Changing a nanobody against a Paenibacillus OsmC family protein

The target is an OsmC family protein from Paenibacillus: MQVHVKEMKPHEWIGSCGNNQIMIRQQADSSGSATLNRPLDLWMMSLAFAVAESIRSYATEKAWDLQSLQVDAVDEVSDQGKLLYVTFHITAAGLQKEERDEVFSAVRTTCTLLRLVNKEIEMYFADRLANE

The starting nanobody, numbered sequentially along its chain: QVQLQESGGGLVQAGGSLRVSCAASGRTFSIRVTAWFRQAPGKEREFLAAMPRRGPPFYGDSVRGRFTISRDYAKNSVDLQLDGLRPEDTAVYYCAAVDSRFFSHYEGDWDYWGQGTQVTVSS

Computed backbone of the complex, before any changes:
Amino acid sequence: MQVHVKEMKPHEWIGSCGNNQIMIRQQADSSGSATLNRPLDLWMMSLAFAVAESIRSYATEKAWDLQSLQVDAVDEVSDQGKLLYVTFHITAAGLQKEERDEVFSAVRTTCTLLRLVNKEIEMYFADRLANE
Amino acid sequence: QVQLQESGGGLVQAGGSLRVSCAASGRTFSIRVTAWFRQAPGKEREFLAAMPRRGPPFYGDSVRGRFTISRDYAKNSVDLQLDGLRPEDTAVYYCAAVDSRFFSHYEGDWDYWGQGTQVTVSS
Repeated sequence: MQVHVKEMKPHEWIGSCGNNQIMIRQQADSSGSATLNRPLDLWMMSLAFAVAESIRSYATEKAWDLQSLQVDAVDEVSDQGKLLYVTFHITAAGLQKEERDEVFSAVRTTCTLLRLVNKEIEMYFADRLANE
Repeated sequence: QVQLQESGGGLVQAGGSLRVSCAASGRTFSIRVTAWFRQAPGKEREFLAAMPRRGPPFYGDSVRGRFTISRDYAKNSVDLQLDGLRPEDTAVYYCAAVDSRFFSHYEGDWDYWGQGTQVTVSS
């Protein structure tokens, strides 16, 4: 598998893999709102996607009625910028409590991308917080 | 190979405070995360807080601002300070531990459990 990152102009990059592309911008918009500026943000997004994909795949294999799924990854960083742990907030509609318990337990062994993360980094999996 | 023992439960009046302690013995060097849960009569076990070996603690939503988890190095224990207690906080409080960097609020993710300590809050 080959991925490419090409600089298009200052602070703008195109990432590509096969026929898929993403725009990578390193500059806040004129409102000062945060944008996708750092490699760490892309890395966190890839972990959130891996978790979501693992949950979807597991639910499909079990023939469960997973109606919607969202994963939000939040990092905790030390005063010196060292990543300490990651929290995955998971919103999964359509699963019964027992089904959610089962897949949340299974993700720690079925999600292979998480196993590439440094073993010093803890990973907390939390049920979604409604209305937050 | 790891044994957990809770202590410090008891009877307390509403609005009061209590500190419960979790002592570990055996192969304690393998413990990555220690947590507190509770179980009220007729309910499932509820996650309260976790103390990783490194980094800040985690807290469950149900106890926001009232409970504080900490490590007591003198007693070599993980303690939960229960403040602003209400009758609905009446439960058996359990210590749990895991030797995994993956953990969650689900009780099935935790490998080691104590016997529990009863906390009763009178009105």

The structures, and every verdict on whether a change helps, hurts or leaves binding alone, are computed rather than measured.

The first design pairs p.Phe58Leu in CDR2 with p.His105Asp in CDR3. Phe58 rests on the target's Tyr124, and His105 on its Ala126 and Asp127. Predicted affinity rises, making this the template. Leu58 touches both Tyr85 and Tyr124, while Asp105 forms a backbone hydrogen bond with the target's Phe125. That may extend CDR3's pairing with the target strand, though either change could account for the gain.

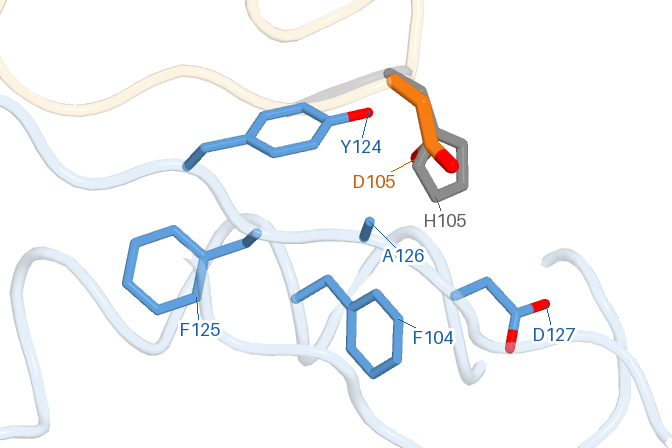
p.His105Asp near target Tyr124 to Asp127, with the old side chain gray, the new one orange and target residues blue. These views use one predicted model apiece and draw its polar contacts as dashes; some don't hold up in repeat predictions, and the text doesn't count them.

Next come p.Pro56Leu in CDR2 and p.Arg101Trp in CDR3. Pro56 lies against the target's Glu76 and Tyr85, and Arg101 hydrogen-bonds to the target backbone at Leu114, Val117 and Asn118. This is a poorer predicted binder, so the template stays. Trp101 lacks those bonds, Leu56 loses the packing against Tyr85, and the binder's Phe102 leaves target Leu114 and Met123. The bulky indole may crowd its neighbor.

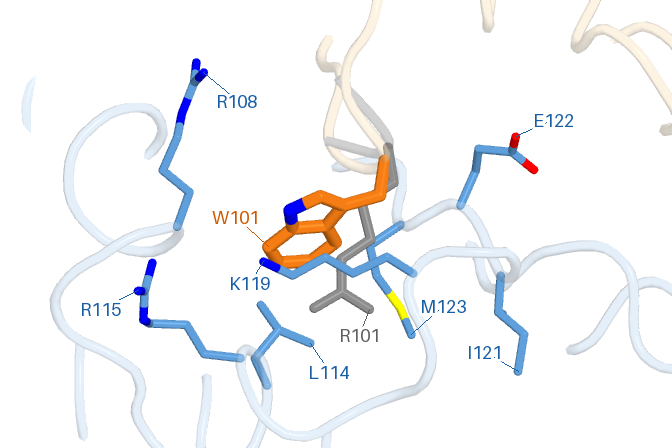
p.Arg101Trp with target Leu114, Lys119 and Met123.

In CDR3, p.Ser100Ala replaces a serine that only grazes the target's Arg108. The design is predicted to bind more weakly and is dropped. Ala100 has no lasting target contact, and the binder's Arg101 and Asp109 lose some of theirs, although Arg101 gains a bond to target Ile121. Perhaps the hydroxyl helps shape the loop.

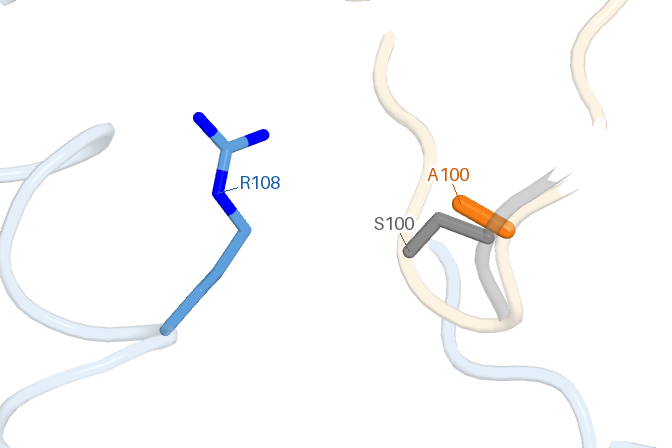
p.Ser100Ala beside target Arg108.

Two CDR3 changes follow, p.Arg101His and p.Phe103Tyr. Besides its hydrogen bonds, Arg101 touches the target's Lys119 and Glu122, while Phe103 lies along target Glu122 to Tyr124. The pair is expected to give a stronger binder and enters the template. Tyr103 hydrogen-bonds to Glu122, plausibly through its added hydroxyl, and both positions keep their backbone pairing. His101 gives up the bonds to Leu114, Val117 and Asn118, so these appear dispensable. The binder's Arg53 and Asp61 also pick up target Glu122 and Arg128, respectively. Neither change can be credited alone.

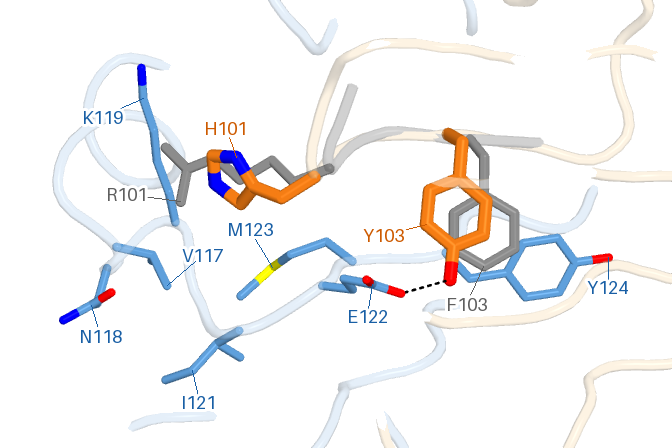
p.Arg101His and p.Phe103Tyr with target Lys119, Glu122 and Tyr124.

With p.Trp110Phe, the change falls on a CDR3 residue that has no persistent contact with the target. Predicted affinity falls sharply, and the change is discarded. No reliable complex emerges. Interface contacts do not explain this, but the tryptophan may support the loop from within.

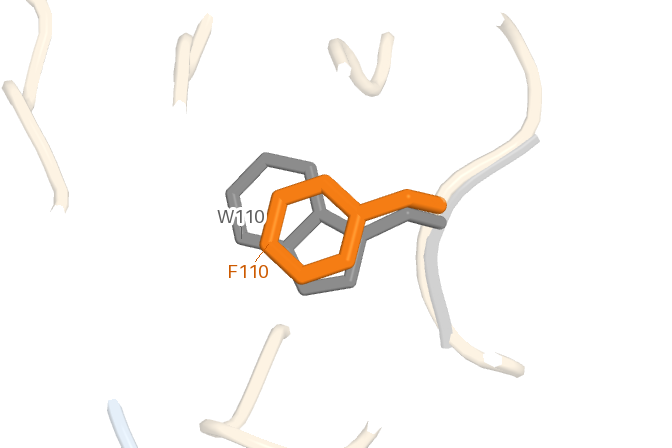
p.Trp110Phe, with no target residue near enough to draw.

The change p.Tyr106Lys replaces a CDR3 ring resting on Asp101 in a target helix. This design is predicted to bind more tightly and becomes the template. Lys106 forms salt bridges with the target's Asp101 and Asp127 and lies against its Phe104. Pairing with two carboxylates probably outweighs both the repulsion from target Arg100 and a lost hydrogen bond between binder Asp109 and target Ser105.

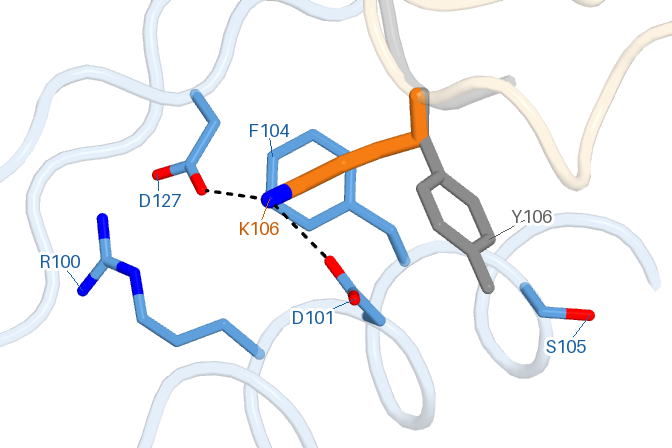
p.Tyr106Lys among target Arg100, Asp101, Phe104 and Asp127.

Another design combines p.Pro52Asn in CDR2 with p.Tyr103Gln. Pro52 touches the target's Tyr85, and Tyr103 contacts its Glu122 and Tyr124. The result is a far poorer predicted binder and is not kept. Its placement is too uncertain to read contacts from. Losing the proline's rigidity or the aromatic surface could each be responsible.

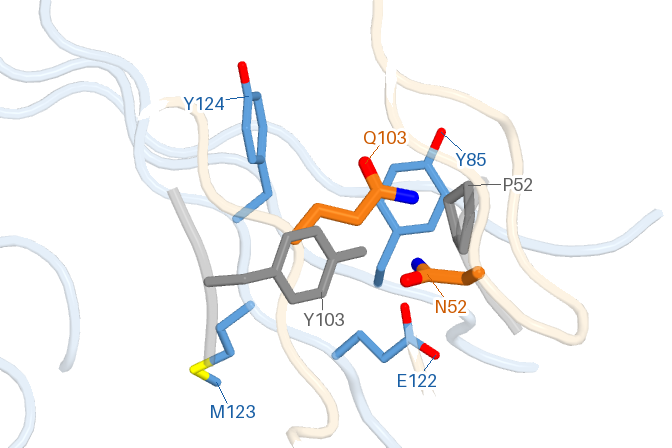
p.Pro52Asn and p.Tyr103Gln laid onto the template's pose, with target Tyr85, Glu122 and Tyr124.

In CDR1, p.Val33His enlarges a residue that just brushes the target's Glu122. Predicted affinity falls steeply, leaving the template as it is. His33 now presses on Glu122 and the binder's Arg32 gains a salt bridge to it, but Tyr103 loses its hydrogen bond and packing there. Binder Arg54 also lets go of target Glu120. The imidazole seems to disrupt a better arrangement around the glutamate.

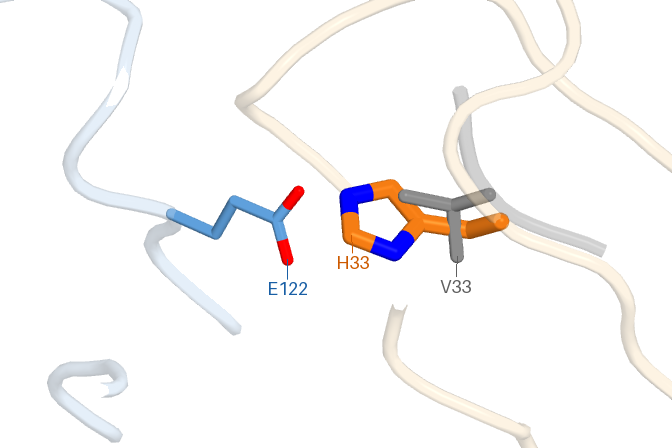
p.Val33His beside target Glu122.

Then p.Arg32Lys in CDR1 is tried with p.Asp105Gly. Arg32 hydrogen-bonds to the backbone of target Lys119, while Asp105 bonds to the backbone of target Phe125 and Asp127. A much weaker binder is expected, and both changes are dropped. The model finds no convincing binding position. Glycine may loosen CDR3, or lysine may fail to reproduce the arginine's bond.

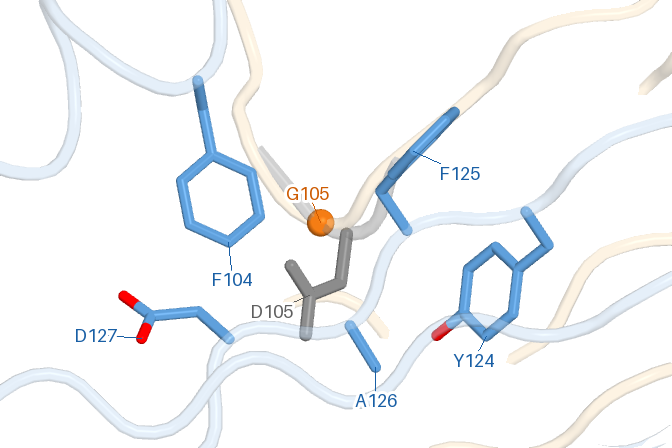
p.Asp105Gly laid onto the template's pose, with target Tyr124 to Asp127.

The changes p.Pro52Ala and p.Pro57Asn remove two CDR2 prolines, the first resting on the target's Tyr85 and the second scarcely reaching it. This design is predicted to bind far more weakly and is set aside. Ala52 touches target Tyr124 instead, Asn57 has no stable contact, and binder Asp105 loses its contact with Tyr124. The prolines may hold CDR2 in a suitable shape.

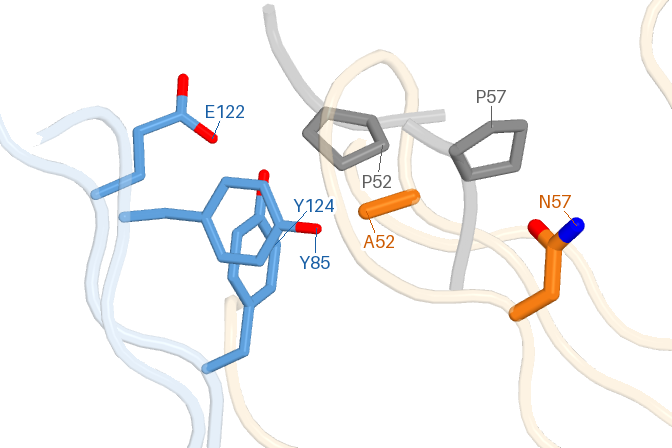
p.Pro52Ala and p.Pro57Asn with target Tyr85 and Tyr124.

On its own, p.Asp105Gln alters the residue that lies along target Tyr124 to Asp127. Predicted affinity drops heavily, so Asp105 stays. Gln105 gains a hydrogen bond to Tyr124 but loses the bonds to Phe125 and Asp127 and the packing on Ala126. The short aspartate likely fits the end of this strand better.

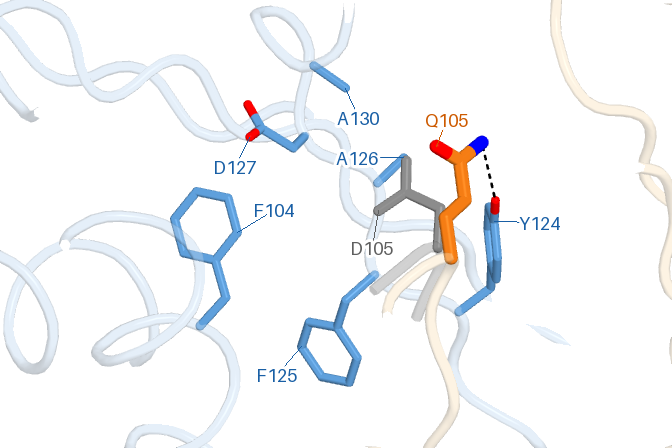
p.Asp105Gln with target Tyr124, Phe125, Ala126 and Asp127.

The CDR3 change p.Phe102Ile replaces a ring nestled among the target's Arg108, Leu114, Met123 and Phe125. It yields a better predicted binder and is carried into the template. Ile102 keeps all those partners except Leu114, so added contact is not the explanation. A compact, beta-branched hydrophobe may fit more easily and favor the extended backbone needed here.

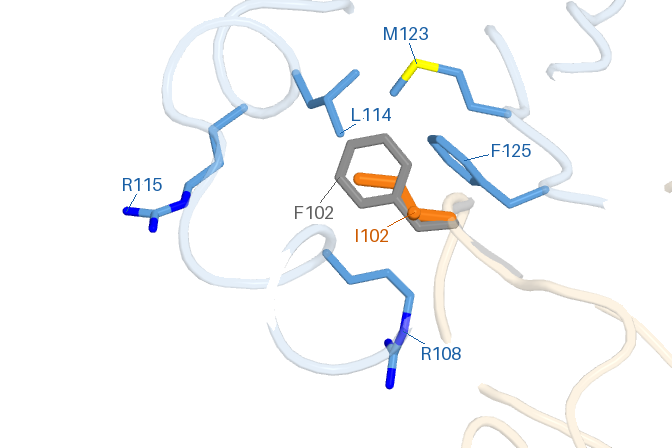
p.Phe102Ile among target Arg108, Leu114, Met123 and Phe125.

Now p.Pro57Arg accompanies p.Tyr103Trp. Pro57 skims the target's Tyr85, and Tyr103 both touches and hydrogen-bonds to its Glu122. The design is expected to be a much weaker binder and goes no further. Trp103 keeps the hydrogen bonds but no longer packs against Glu122, while Arg57 still hardly reaches Tyr85. Binder Pro52 and Arg53 lose their target contacts, suggesting that the larger ring or the missing proline disturbs CDR2.

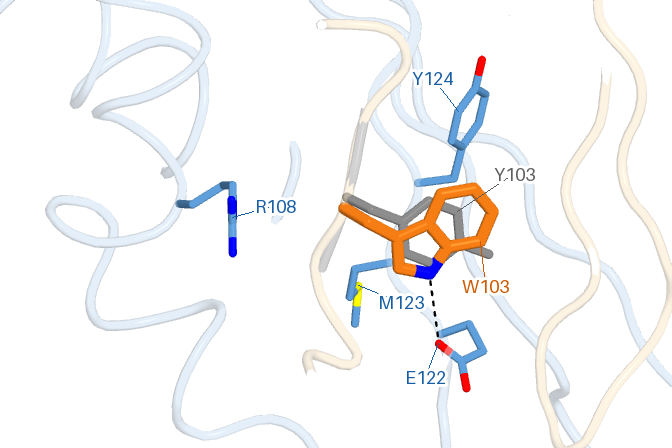
p.Tyr103Trp with target Glu122, Met123 and Tyr124.

Two charges are removed by p.Arg54Ile in CDR2 and p.Asp109Asn in CDR3. Arg54 bonds to the backbone of target Glu120 and sits near the like-charged Lys82, while Asp109 forms a salt bridge with target Arg108. Predicted affinity falls a long way, and the template is retained. Ile54 makes no lasting contact, and Asn109 has only a backbone hydrogen bond to Arg108. The lost polar interactions probably outweigh any relief of repulsion.

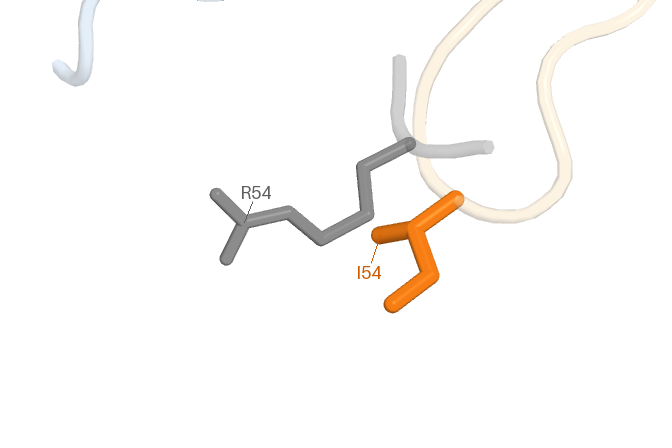
p.Arg54Ile, with the old binder laid onto the new pose and no target residue near enough to draw.

The pair p.Asp105Leu and p.Lys106Tyr replaces the aspartate bonded to the target strand and the lysine bridging target Asp101 and Asp127. This is predicted to bind much more weakly, and neither change is kept. No dependable complex is modelled. Tyr106 was accommodated earlier, which casts suspicion on Leu105, though losing the lysine's salt bridges probably contributes.

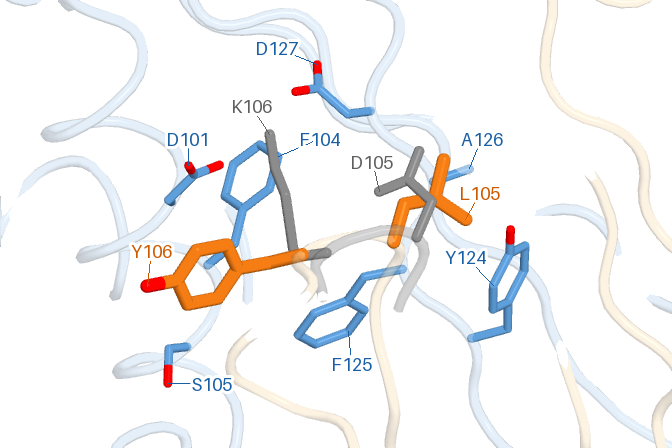
p.Asp105Leu and p.Lys106Tyr with target Asp101, Phe104 and Tyr124 to Asp127.

The best design carries p.Phe58Leu, p.Arg101His, p.Phe102Ile, p.Phe103Tyr, p.His105Asp and p.Tyr106Lys. It is a far better predicted binder than the start, with a confidently modelled interface.

Its sequence is: QVQLQESGGGLVQAGGSLRVSCAASGRTFSIRVTAWFRQAPGKEREFLAAMPRRGPPLYGDSVRGRFTISRDYAKNSVDLQLDGLRPEDTAVYYCAAVDSHIYSDKEGDWDYWGQGTQVTVSS

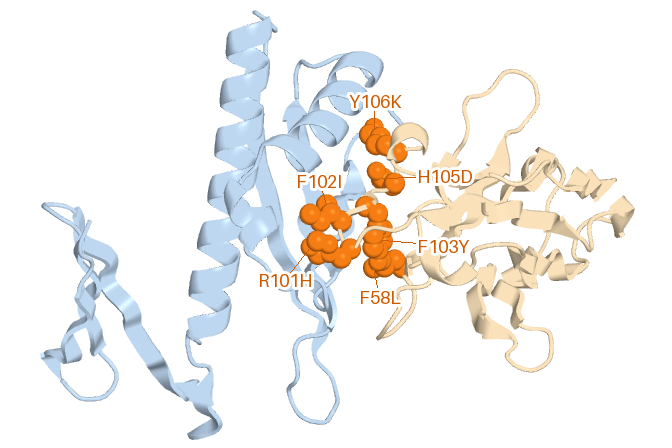
The final complex, with the target pale blue, the binder pale orange and side chains that differ from the start as orange spheres.

The predictions favor a CDR3 that pairs with the target backbone at Met123 and Phe125 through binder positions 101, 103 and 105. They prefer a compact hydrophobe at 102, aspartate at 105 and lysine at 106, between target Asp101 and Asp127. His101 with Tyr103 suits the region around target Glu122, and Leu58 fits against target Tyr85 and Tyr124, though these were tried only in combination. The predictions also favor keeping the binder's CDR2 prolines, Ser100 and Trp110, along with the polar contacts of Arg32, Arg54 and Asp109. They argue against histidine at 33, glutamine at 105 and, less certainly, tryptophan at 101 or 103.